A glutamate on a β-strand stood out in the site targeted here, on a DUF4176 domain-containing protein from Bacillaceae. It offered an antibody Fv two kinds of partner, the exposed backbone of the strand and a charged side chain. The structures were models, and each change in binding was predicted rather than measured.

Target sequence: MLLKKNYLPVGSVVGLYNDSRRLLVIGRQMFSETNHVIRDYAAVDYPNGFTDPKEQLVLFNKQDIEVVYHYGYVDQKELQLDELLTEAEAGKKENKEQ

Starting Fv: VH: QVQLQHSGGGLEQPGGSLRISCAASGFDVDNYAMSWVRQAPGKGLQWVSTIGAWSDSTHYADSVRGRFTVSRDTSKNMVYLQMNSLRVEDTALYYCVKGLHRTAFWGQGTLVTVSS VL: DIQMTQSPATLSVSPGETVTLSCRASQSIDSYLAWYRHKAGQAPMILVSGKGKRASGAPARFSGSGYGTEFTLTITSLQSEDFAVYYCLQTGSYPWTFGQGTKVEVK

Predicted starting complex, target first:
Amino acid sequence: MLLKKNYLPVGSVVGLYNDSRRLLVIGRQMFSETNHVIRDYAAVDYPNGFTDPKEQLVLFNKQDIEVVYHYGYVDQKELQLDELLTEAEAGKKENKEQ
Amino acid sequence: QVQLQHSGGGLEQPGGSLRISCAASGFDVDNYAMSWVRQAPGKGLQWVSTIGAWSDSTHYADSVRGRFTVSRDTSKNMVYLQMNSLRVEDTALYYCVKGLHRTAFWGQGTLVTVSS
Amino acid sequence: DIQMTQSPATLSVSPGETVTLSCRASQSIDSYLAWYRHKAGQAPMILVSGKGKRASGAPARFSGSGYGTEFTLTITSLQSEDFAVYYCLQTGSYPWTFGQGTKVEVK
């Protein structure tokens, strides 16, 4: 029995409130050097994916997601990573509150 | 054929509790951010609460935080708003909304009246 | 909390006119803004969201612009159904907030 995940798996396709594009999730907890913050997700345009290595990733947070069109593949390795991401997120929330 | 059917509205006393519901058809409530928006008599629109797409992430307006709880039951395709410690100023027409930016779909609303 | 301030509060115009409504955020919301039209007795209708993208089903006479803290909605050639209250909604930061509304009424 799979537990409810904290992060969408890579390979998920989502839509954001401020964007008409569909986005393919390729990363979680991505550091934005421009804004000096960690964003919950990194994505590229769906269905194109990376077509130009000069293209910038779309960085966004859980609260920016309006719709999930597709859930990515989940196995035990992904569940283990989700636990690690969850632990990292909890540590950051405690630091911000201080 | 997206539909949002409201239920559970009515009259309640200050300090009381009420649960309003939104039954969805034509889409899976787990795949969309689902929101409650209200309009008090003679007032504008006020966002009340959102439960995020996929996640257990819930968010509330300051005026209701700690008193209201948004939830969903994916097996029944339902969204709920549990309203505790009701106040007169919670009197409003409450809308259940699928999304808010994309092809947003609003239910017809249910009236909640809080008075002595 | 982010306060959304709409101006003008009321606008009296004739059908066929072009109008511009304003919405100001108390802090940057990037492009996380939507415009709604709300006629009495009906559910609100989304018109424009994000980077000025017109919502599905919204008439072509509506266009939005803005970024950061200043946003506008332009309605070209007002129709009878456009005499209503207009709201902006920010979704850049919780709690999400609507503006107080701009009432567009017939002159």

Numbering runs sequentially along each chain, not by an antibody scheme. Binder residues are marked VH or VL, and unmarked residues belong to the target.

That glutamate was Glu66. In the starting model, VH Ala33 and VH Asn31 made backbone-to-backbone hydrogen bonds with Glu66 and Val68, while VH His101 and VH Arg102 reached both Glu66 and the loop from Tyr17 to Ser20. VH Trp54 lay against Lys5, Leu8 and Tyr71, and VH Asp30 formed a salt bridge with Lys4. Each trial was built on and compared with the reference, the best design up to that point.

The first trial changed VH alanine 53 to serine, in CDR-H2, where the methyl group rested against Ile65. Computed binding went down sharply, and the variant could not be placed reliably on the target. A hydroxyl beside a hydrocarbon side chain may have given up water without finding a hydrogen-bond partner.

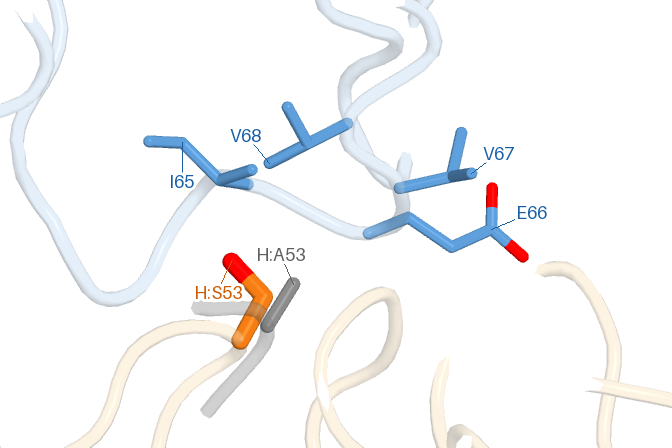
VH alanine 53 to serine near Ile65, Glu66, Val67 and Val68, with the old side chain gray, the new one orange and the target blue. Throughout, dashed lines are the polar contacts of just the one model drawn; some don't hold up in repeat predictions, and the text doesn't count them.

Trial 2 took VL tyrosine 32 to leucine, replacing a CDR-L1 ring that lay against Asn18. Computed binding went down. The leucine touched both Tyr17 and Asn18, but VL Lys53 lost Ser20 and VL Tyr94 lost Gln63. A local gain was apparently outweighed by a poorer fit elsewhere on VL.

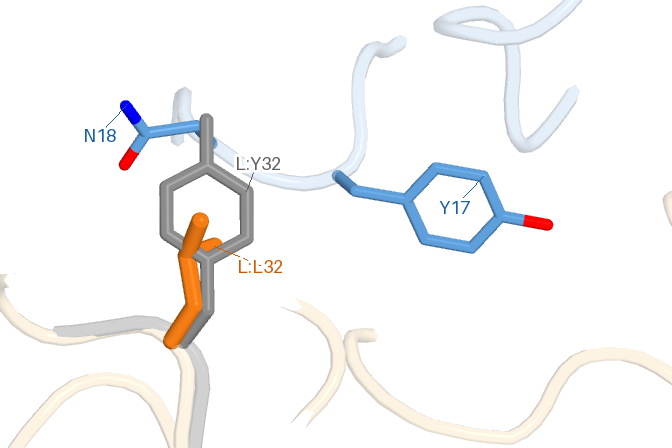
VL tyrosine 32 to leucine beside Tyr17 and Asn18, with the old binder superimposed on the new pose.

In CDR-H3, VH Leu100 only grazed Glu66, and trial 3 changed this leucine 100 to phenylalanine. Computed binding went far down, with no dependable model of the complex. The rigid ring may have disturbed the loop that presented the next two residues to the target.

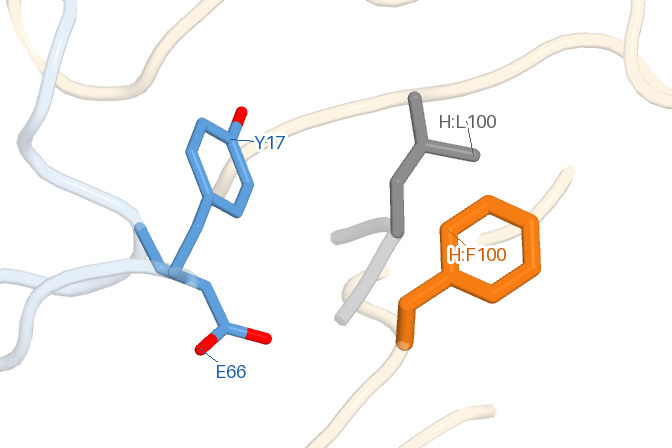
VH leucine 100 to phenylalanine, shown with Tyr17 and Glu66.

Trial 4 was VH alanine 33 to asparagine, at the CDR-H1 residue whose backbone paired with Glu66. Computed binding went down, and the binding mode became uncertain. Although asparagine has the same backbone groups, its larger side chain may have kept them from coming close enough.

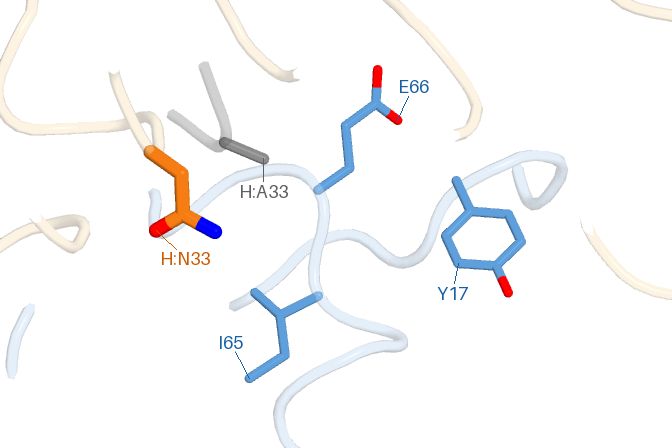
VH alanine 33 to asparagine among Tyr17, Ile65 and Glu66.

Trial 5 returned to that backbone partner of Glu66, changing VH alanine 33 to tyrosine. This time computed binding went down steeply, again without a trustworthy pose. With a polar and an aromatic replacement both unfavorable, and the larger more so, lack of room was the simplest inference.

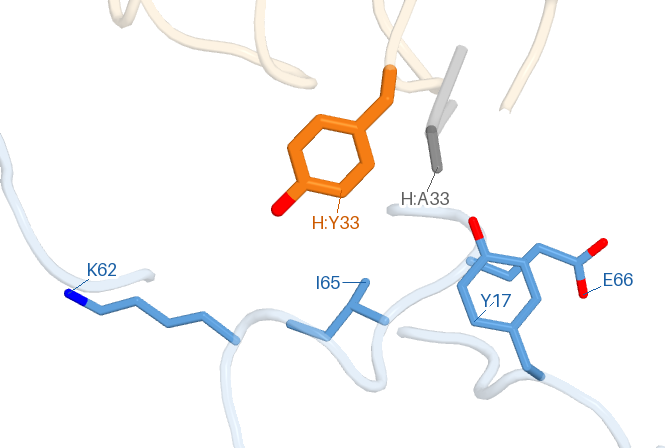
VH alanine 33 to tyrosine among Tyr17, Lys62, Ile65 and Glu66.

Trial 6 combined VH tyrosine 32 to glycine, VH alanine 53 to valine and VL lysine 51 to leucine. The tyrosine had leaned on Val67 and the alanine on Ile65, while the lysine had no lasting contact. Computed binding went a long way down, and no clear pose emerged. Removing a ring or crowding Ile65 could each have been costly, but the effects could not be separated.

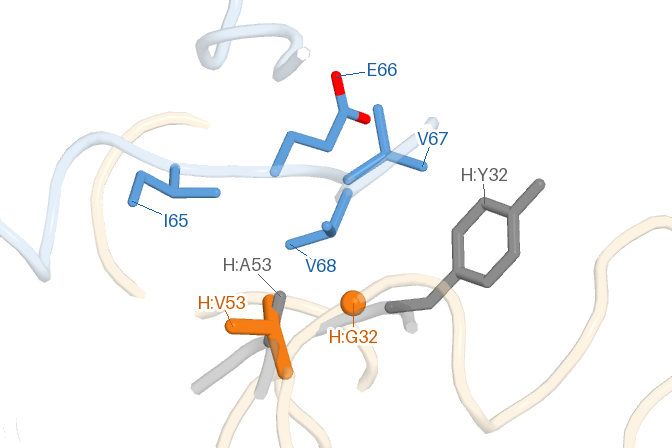
VH alanine 53 to valine and VH tyrosine 32 to glycine along Ile65 to Val68.

Trial 7 changed VH tyrosine 32 to phenylalanine, VH glycine 99 to alanine and VL glycine 50 to arginine. Besides the tyrosine's contact with Val67, the glycines had brushed Glu66 and Asn18, respectively. Computed binding went down heavily, leaving the complex poorly defined. Glycine permits tight spaces and unusual backbone angles, so either glycine substitution was a plausible cause, though neither was isolated.

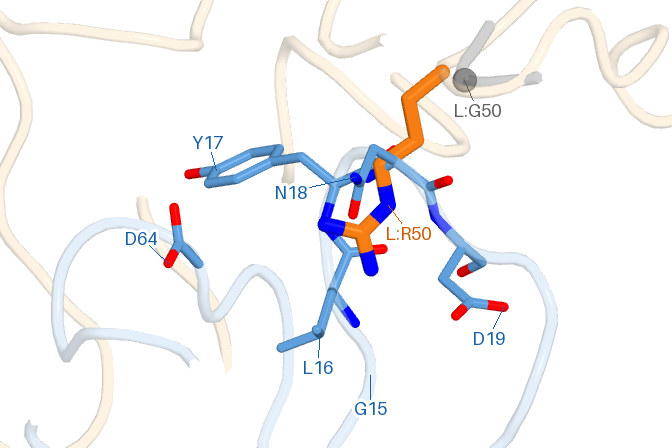
VL glycine 50 to arginine near Gly15 to Asp19 and Asp64, with the variant superimposed on the earlier design's pose.

Trial 8 took VH threonine 50 to phenylalanine, at a CDR-H2 position just within reach of Tyr17. Computed binding went down by a wide margin, and no convincing arrangement was found. The ring probably needed more space than was available, a reminder that a faint contact need not mean an empty pocket.

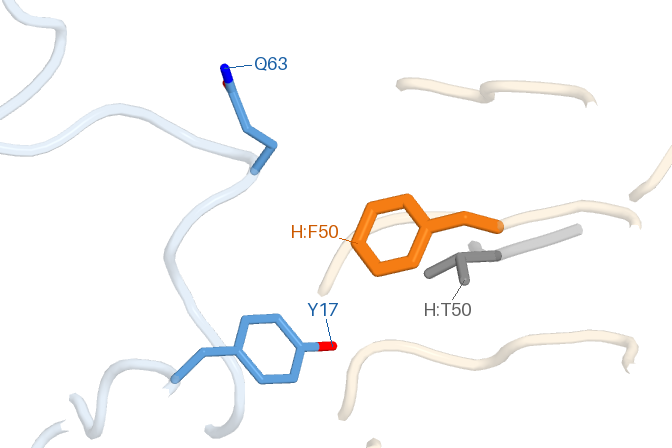
VH threonine 50 to phenylalanine, shown with Tyr17 and Gln63.

In trial 9 the substitution was VL tyrosine 94 to arginine, where CDR-L3 rested against Gln63. Computed binding went up, and the variant became the reference. Arginine kept that contact and added a hydrogen bond to the Gln63 backbone. VH Arg102 also settled against Leu16, though VL Lys53 left Ser20. Gln63 lies in a helix, and a long, flexible donor was probably better able than a ring to reach its carbonyl.

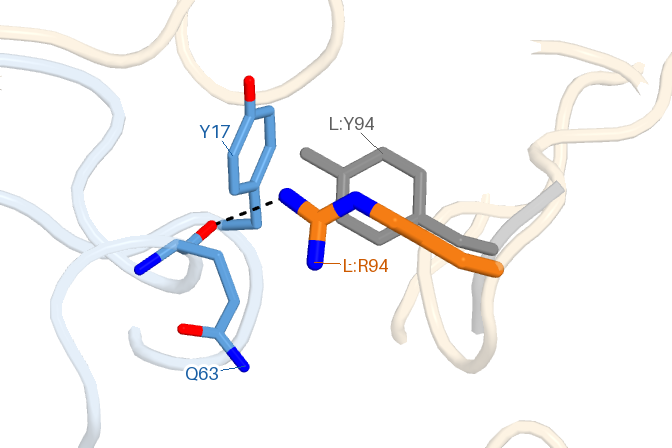
VL tyrosine 94 to arginine near Tyr17 and Gln63, with the old binder superimposed on the new pose.

Trial 10 changed VH arginine 102 to leucine. This CDR-H3 arginine had contacted Gly15, Leu16, Ser20 and Glu66, hydrogen-bonded to the backbone of Leu16, Asp19, Ser20 and Arg21, and bonded to Glu66 through its own backbone. Computed binding went down. Leucine kept only the contact with Ser20, while VH Ala33 gained one with Tyr17. In this setting, little seemed to compensate for the lost polar network.

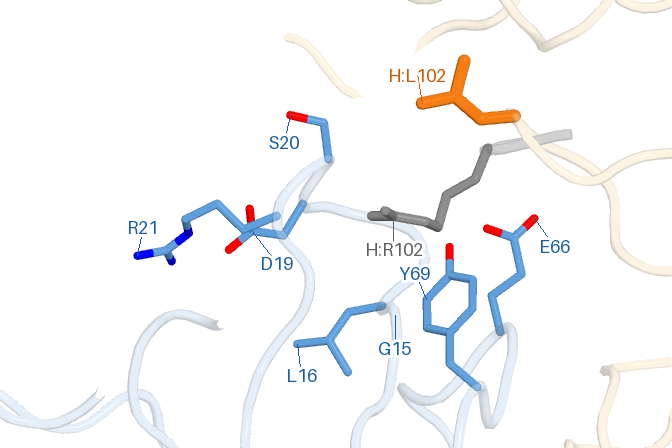
VH arginine 102 to leucine near Gly15, Leu16, Asp19 to Arg21, Glu66 and Tyr69.

Trial 11 joined VH aspartate 56 to methionine and VH serine 57 to glycine with VH arginine 102 to glycine. The aspartate and serine had only skimmed Lys4 and Gln63, respectively, whereas the arginine held the network just described. Computed binding went down. The methionine found Leu8 and Ile65, but neither glycine held a contact and the pose shifted. VH Asn31 lost its bond to Tyr71, VH Ala53 left Ile65, and VH Trp54 left Lys5. The new hydrophobic contacts apparently did not make up for these losses.

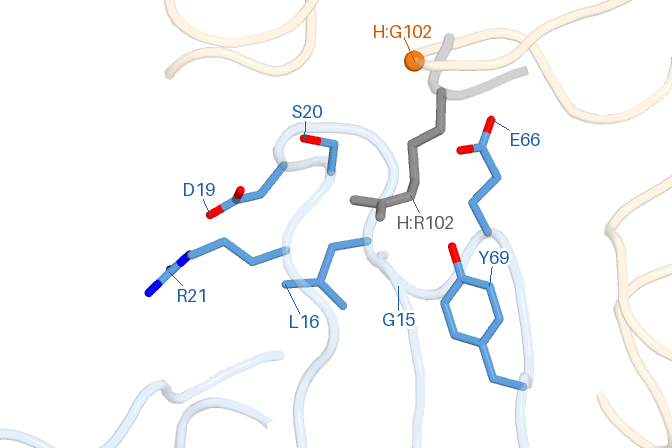
VH arginine 102 to glycine near Gly15, Leu16, Asp19 to Arg21, Glu66 and Tyr69.

Trial 12 brought together VH serine 57 to leucine, VH arginine 102 to leucine and VL tryptophan 96 to phenylalanine. The serine had grazed Gln63, the arginine had bridged the Ser20 loop and Glu66, and the tryptophan had lain against Tyr17. Computed binding went up, and all three substitutions entered the reference. VH Leu57 rested on Lys62, VL Phe96 kept Tyr17, and VH Leu102 merely brushed Asp19. VH Ala33 reached Tyr17, and VL Tyr32 and VL Ser49 gained hydrogen bonds to Asn18 and Asp19, respectively, although VH Asn31 lost its bond to Tyr71. Because the same leucine at VH 102 had been unfavorable alone, the gain presumably depended on one or both companions, perhaps through a resettling of the Fv around Tyr17.

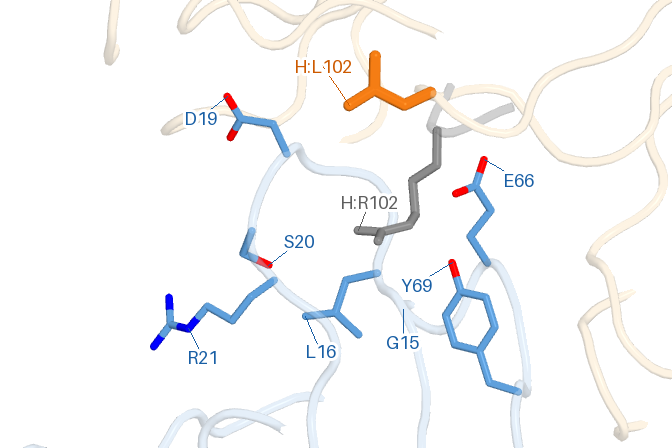
VH arginine 102 to leucine, one of this trial's substitutions, near Gly15, Leu16, Asp19 to Arg21, Glu66 and Tyr69.

Trial 13 changed VH glycine 99 to isoleucine, at the edge of contact with Glu66. Computed binding went down. Isoleucine engaged Glu66 no more closely, but its neighbors changed partners. VH Leu100 lost a backbone hydrogen bond to Glu66 and touched Val67, while VH His101 left Tyr17 and Asn18 for Ser20. VL Thr91 gained a backbone bond to Asn18. The branched side chain probably reshaped CDR-H3 at a net cost.

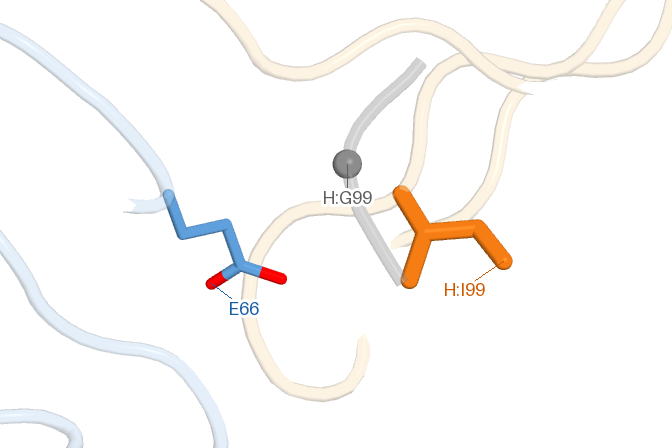
VH glycine 99 to isoleucine beside Glu66.

Trial 14 comprised VH asparagine 31 to aspartate, VH aspartate 56 to isoleucine and VL serine 49 to alanine. The asparagine had paired with the Val68 backbone, the aspartate had brushed Lys4, and the framework serine had hydrogen-bonded to Asp19. Computed binding went down sharply. The backbone pairing survived and VH Trp54 gained Val68, but neither the isoleucine nor the alanine held the target. VL Tyr32 and VL Thr91 also lost hydrogen bonds to Asn18 and the Tyr17 backbone. A weaker polar grip on that loop may have contributed, though no single substitution could be blamed.

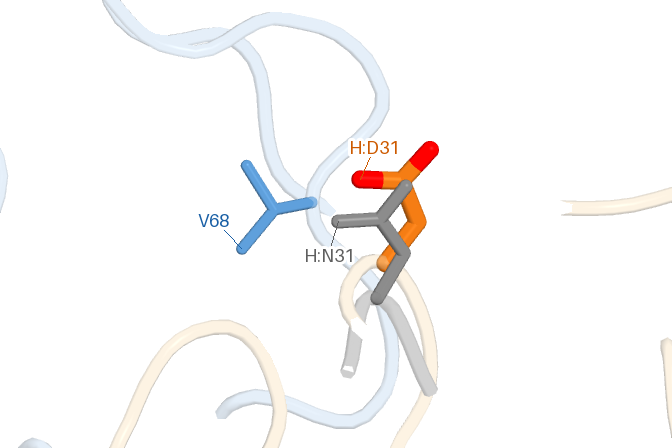
VH asparagine 31 to aspartate beside Val68.

Trial 15 changed VL serine 49 to asparagine, VL lysine 53 to histidine and VL arginine 94 to serine. The serine had bonded to Asp19, the lysine had skimmed it, and the arginine had held Gln63. Computed binding went down. The histidine lay against Asp19 and Ser20 and hydrogen-bonded to the latter, but the asparagine only brushed the loop and the new serine lost Gln63. Among other shifts, VH Ala33 and VL Thr91 let go of Tyr17. Giving up the arginine was a likely cost, given trial 9, but was not tested separately here.

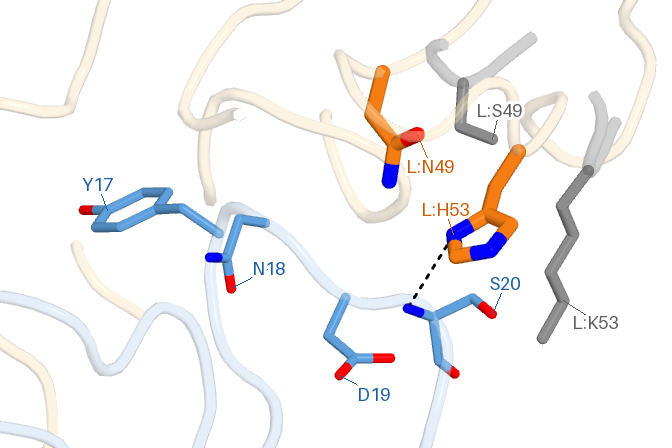
VL lysine 53 to histidine and VL serine 49 to asparagine along Tyr17 to Ser20.

Trial 16 combined VH tyrosine 32 to leucine, VH glycine 99 to asparagine and VL tyrosine 32 to leucine. The VH ring had touched Val67 and the glycine had grazed Glu66, while the VL ring met Tyr17 and hydrogen-bonded to Asn18. Computed binding went far down. The leucines retained Val67 and Asn18, and the asparagine pressed against Glu66. However, hydrogen bonds vanished from VH His101 to Glu66, VL Ser49 to Asp19 and VL Thr91 to Tyr17. The result fitted the earlier single substitutions at VH 99 and VL 32, without showing which position mattered more.

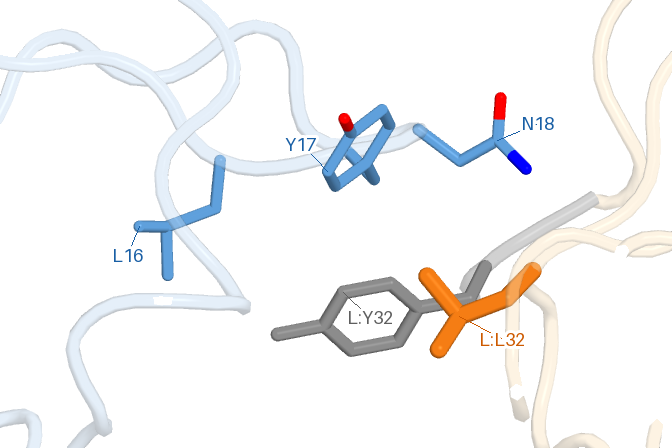
VL tyrosine 32 to leucine near Leu16, Tyr17 and Asn18.

Trial 17 took VH alanine 104 to threonine, at a CDR-H3 position with no lasting target contact. Computed binding went down. Threonine made no contact either, yet VL Tyr32 and VL Thr91 lost Tyr17, and VL Ser49 lost Asp19. Its own contacts explained nothing, though an indirect effect on how CDR-H3 sat against VL was possible.

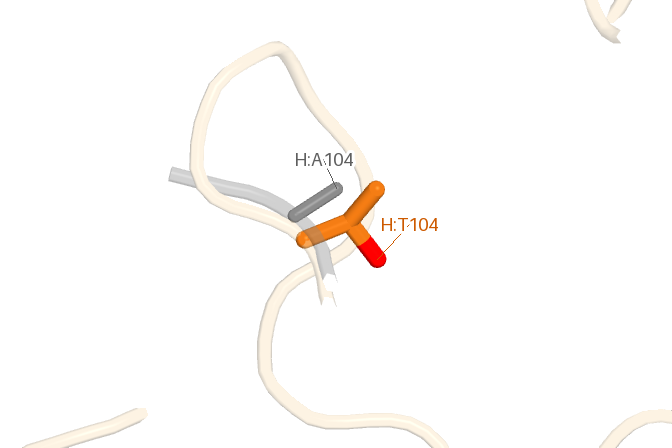
VH alanine 104 to threonine, with no target residue near enough to be drawn.

Trial 18 changed VH histidine 101 to threonine. The histidine had rested against Tyr17 and Asn18, with its backbone bonded to Glu66. Computed binding went up, making this variant the reference. Threonine preserved those contacts and added hydrogen bonds to Glu66 and the Asn18 backbone. VH Leu102 gained Ser20, VH Thr103 gained Glu66, and VL Ser49 switched from Asp19 to Asn18, while VL Tyr32 lost Tyr17 and its bond to Asn18. A compact hydroxyl-bearing side chain seemed to suit the space between strand and loop better than a ring.

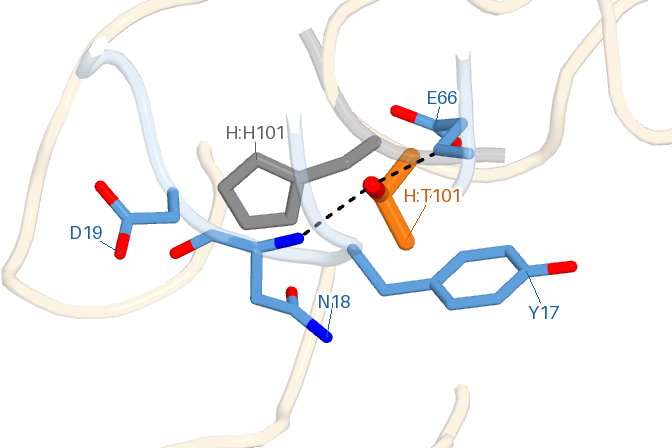
VH histidine 101 to threonine among Tyr17, Asn18, Asp19 and Glu66.

That variant was the best design overall, carrying VH Leu57, VH Thr101, VH Leu102, VL Arg94 and VL Phe96. Its computed binding was far above that of the starting Fv, and its interface was modelled with confidence.

Final Fv: VH: QVQLQHSGGGLEQPGGSLRISCAASGFDVDNYAMSWVRQAPGKGLQWVSTIGAWSDLTHYADSVRGRFTVSRDTSKNMVYLQMNSLRVEDTALYYCVKGLTLTAFWGQGTLVTVSS VL: DIQMTQSPATLSVSPGETVTLSCRASQSIDSYLAWYRHKAGQAPMILVSGKGKRASGAPARFSGSGYGTEFTLTITSLQSEDFAVYYCLQTGSRPFTFGQGTKVEVK

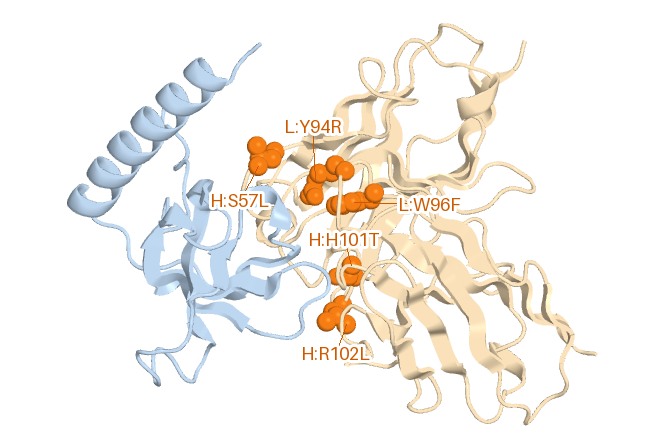
The whole final complex, with the target pale blue, the binder pale orange and side chains that differ from the start as orange spheres.

For this target, the predictions favored a close approach to the strand from Glu66 to Val68, with backbone pairing through VH Asn31 and VH Ala33, small alanines at VH 33 and 53, and VH Tyr32 over Val67. Glu66 was met by the CDR-H3 backbone and by threonines at VH 101 and 103. The Tyr17 and Asn18 loop was best served by aromatic rings at VL 32 and 96 and small hydrogen-bonding side chains at VL 49 and 91. The models also favored a long donor at VL 94 for the Gln63 backbone. They retained VH Trp54 against Lys5 to Leu8 and Tyr71, with aspartates at VH 30 and 56 facing Lys4. Leucines at VH 57 and 102 and the phenylalanine at VL 96 were supported only as a set.

The predictions argued against added bulk at VH 33, 50, 99, 100 and 104, a hydroxyl at VH 53, and leucine in place of VL Tyr32. They also disfavored replacing VH Arg102 with leucine on its own, or adding local contacts at the expense of the hydrogen bonds around Glu66 and the Tyr17 loop.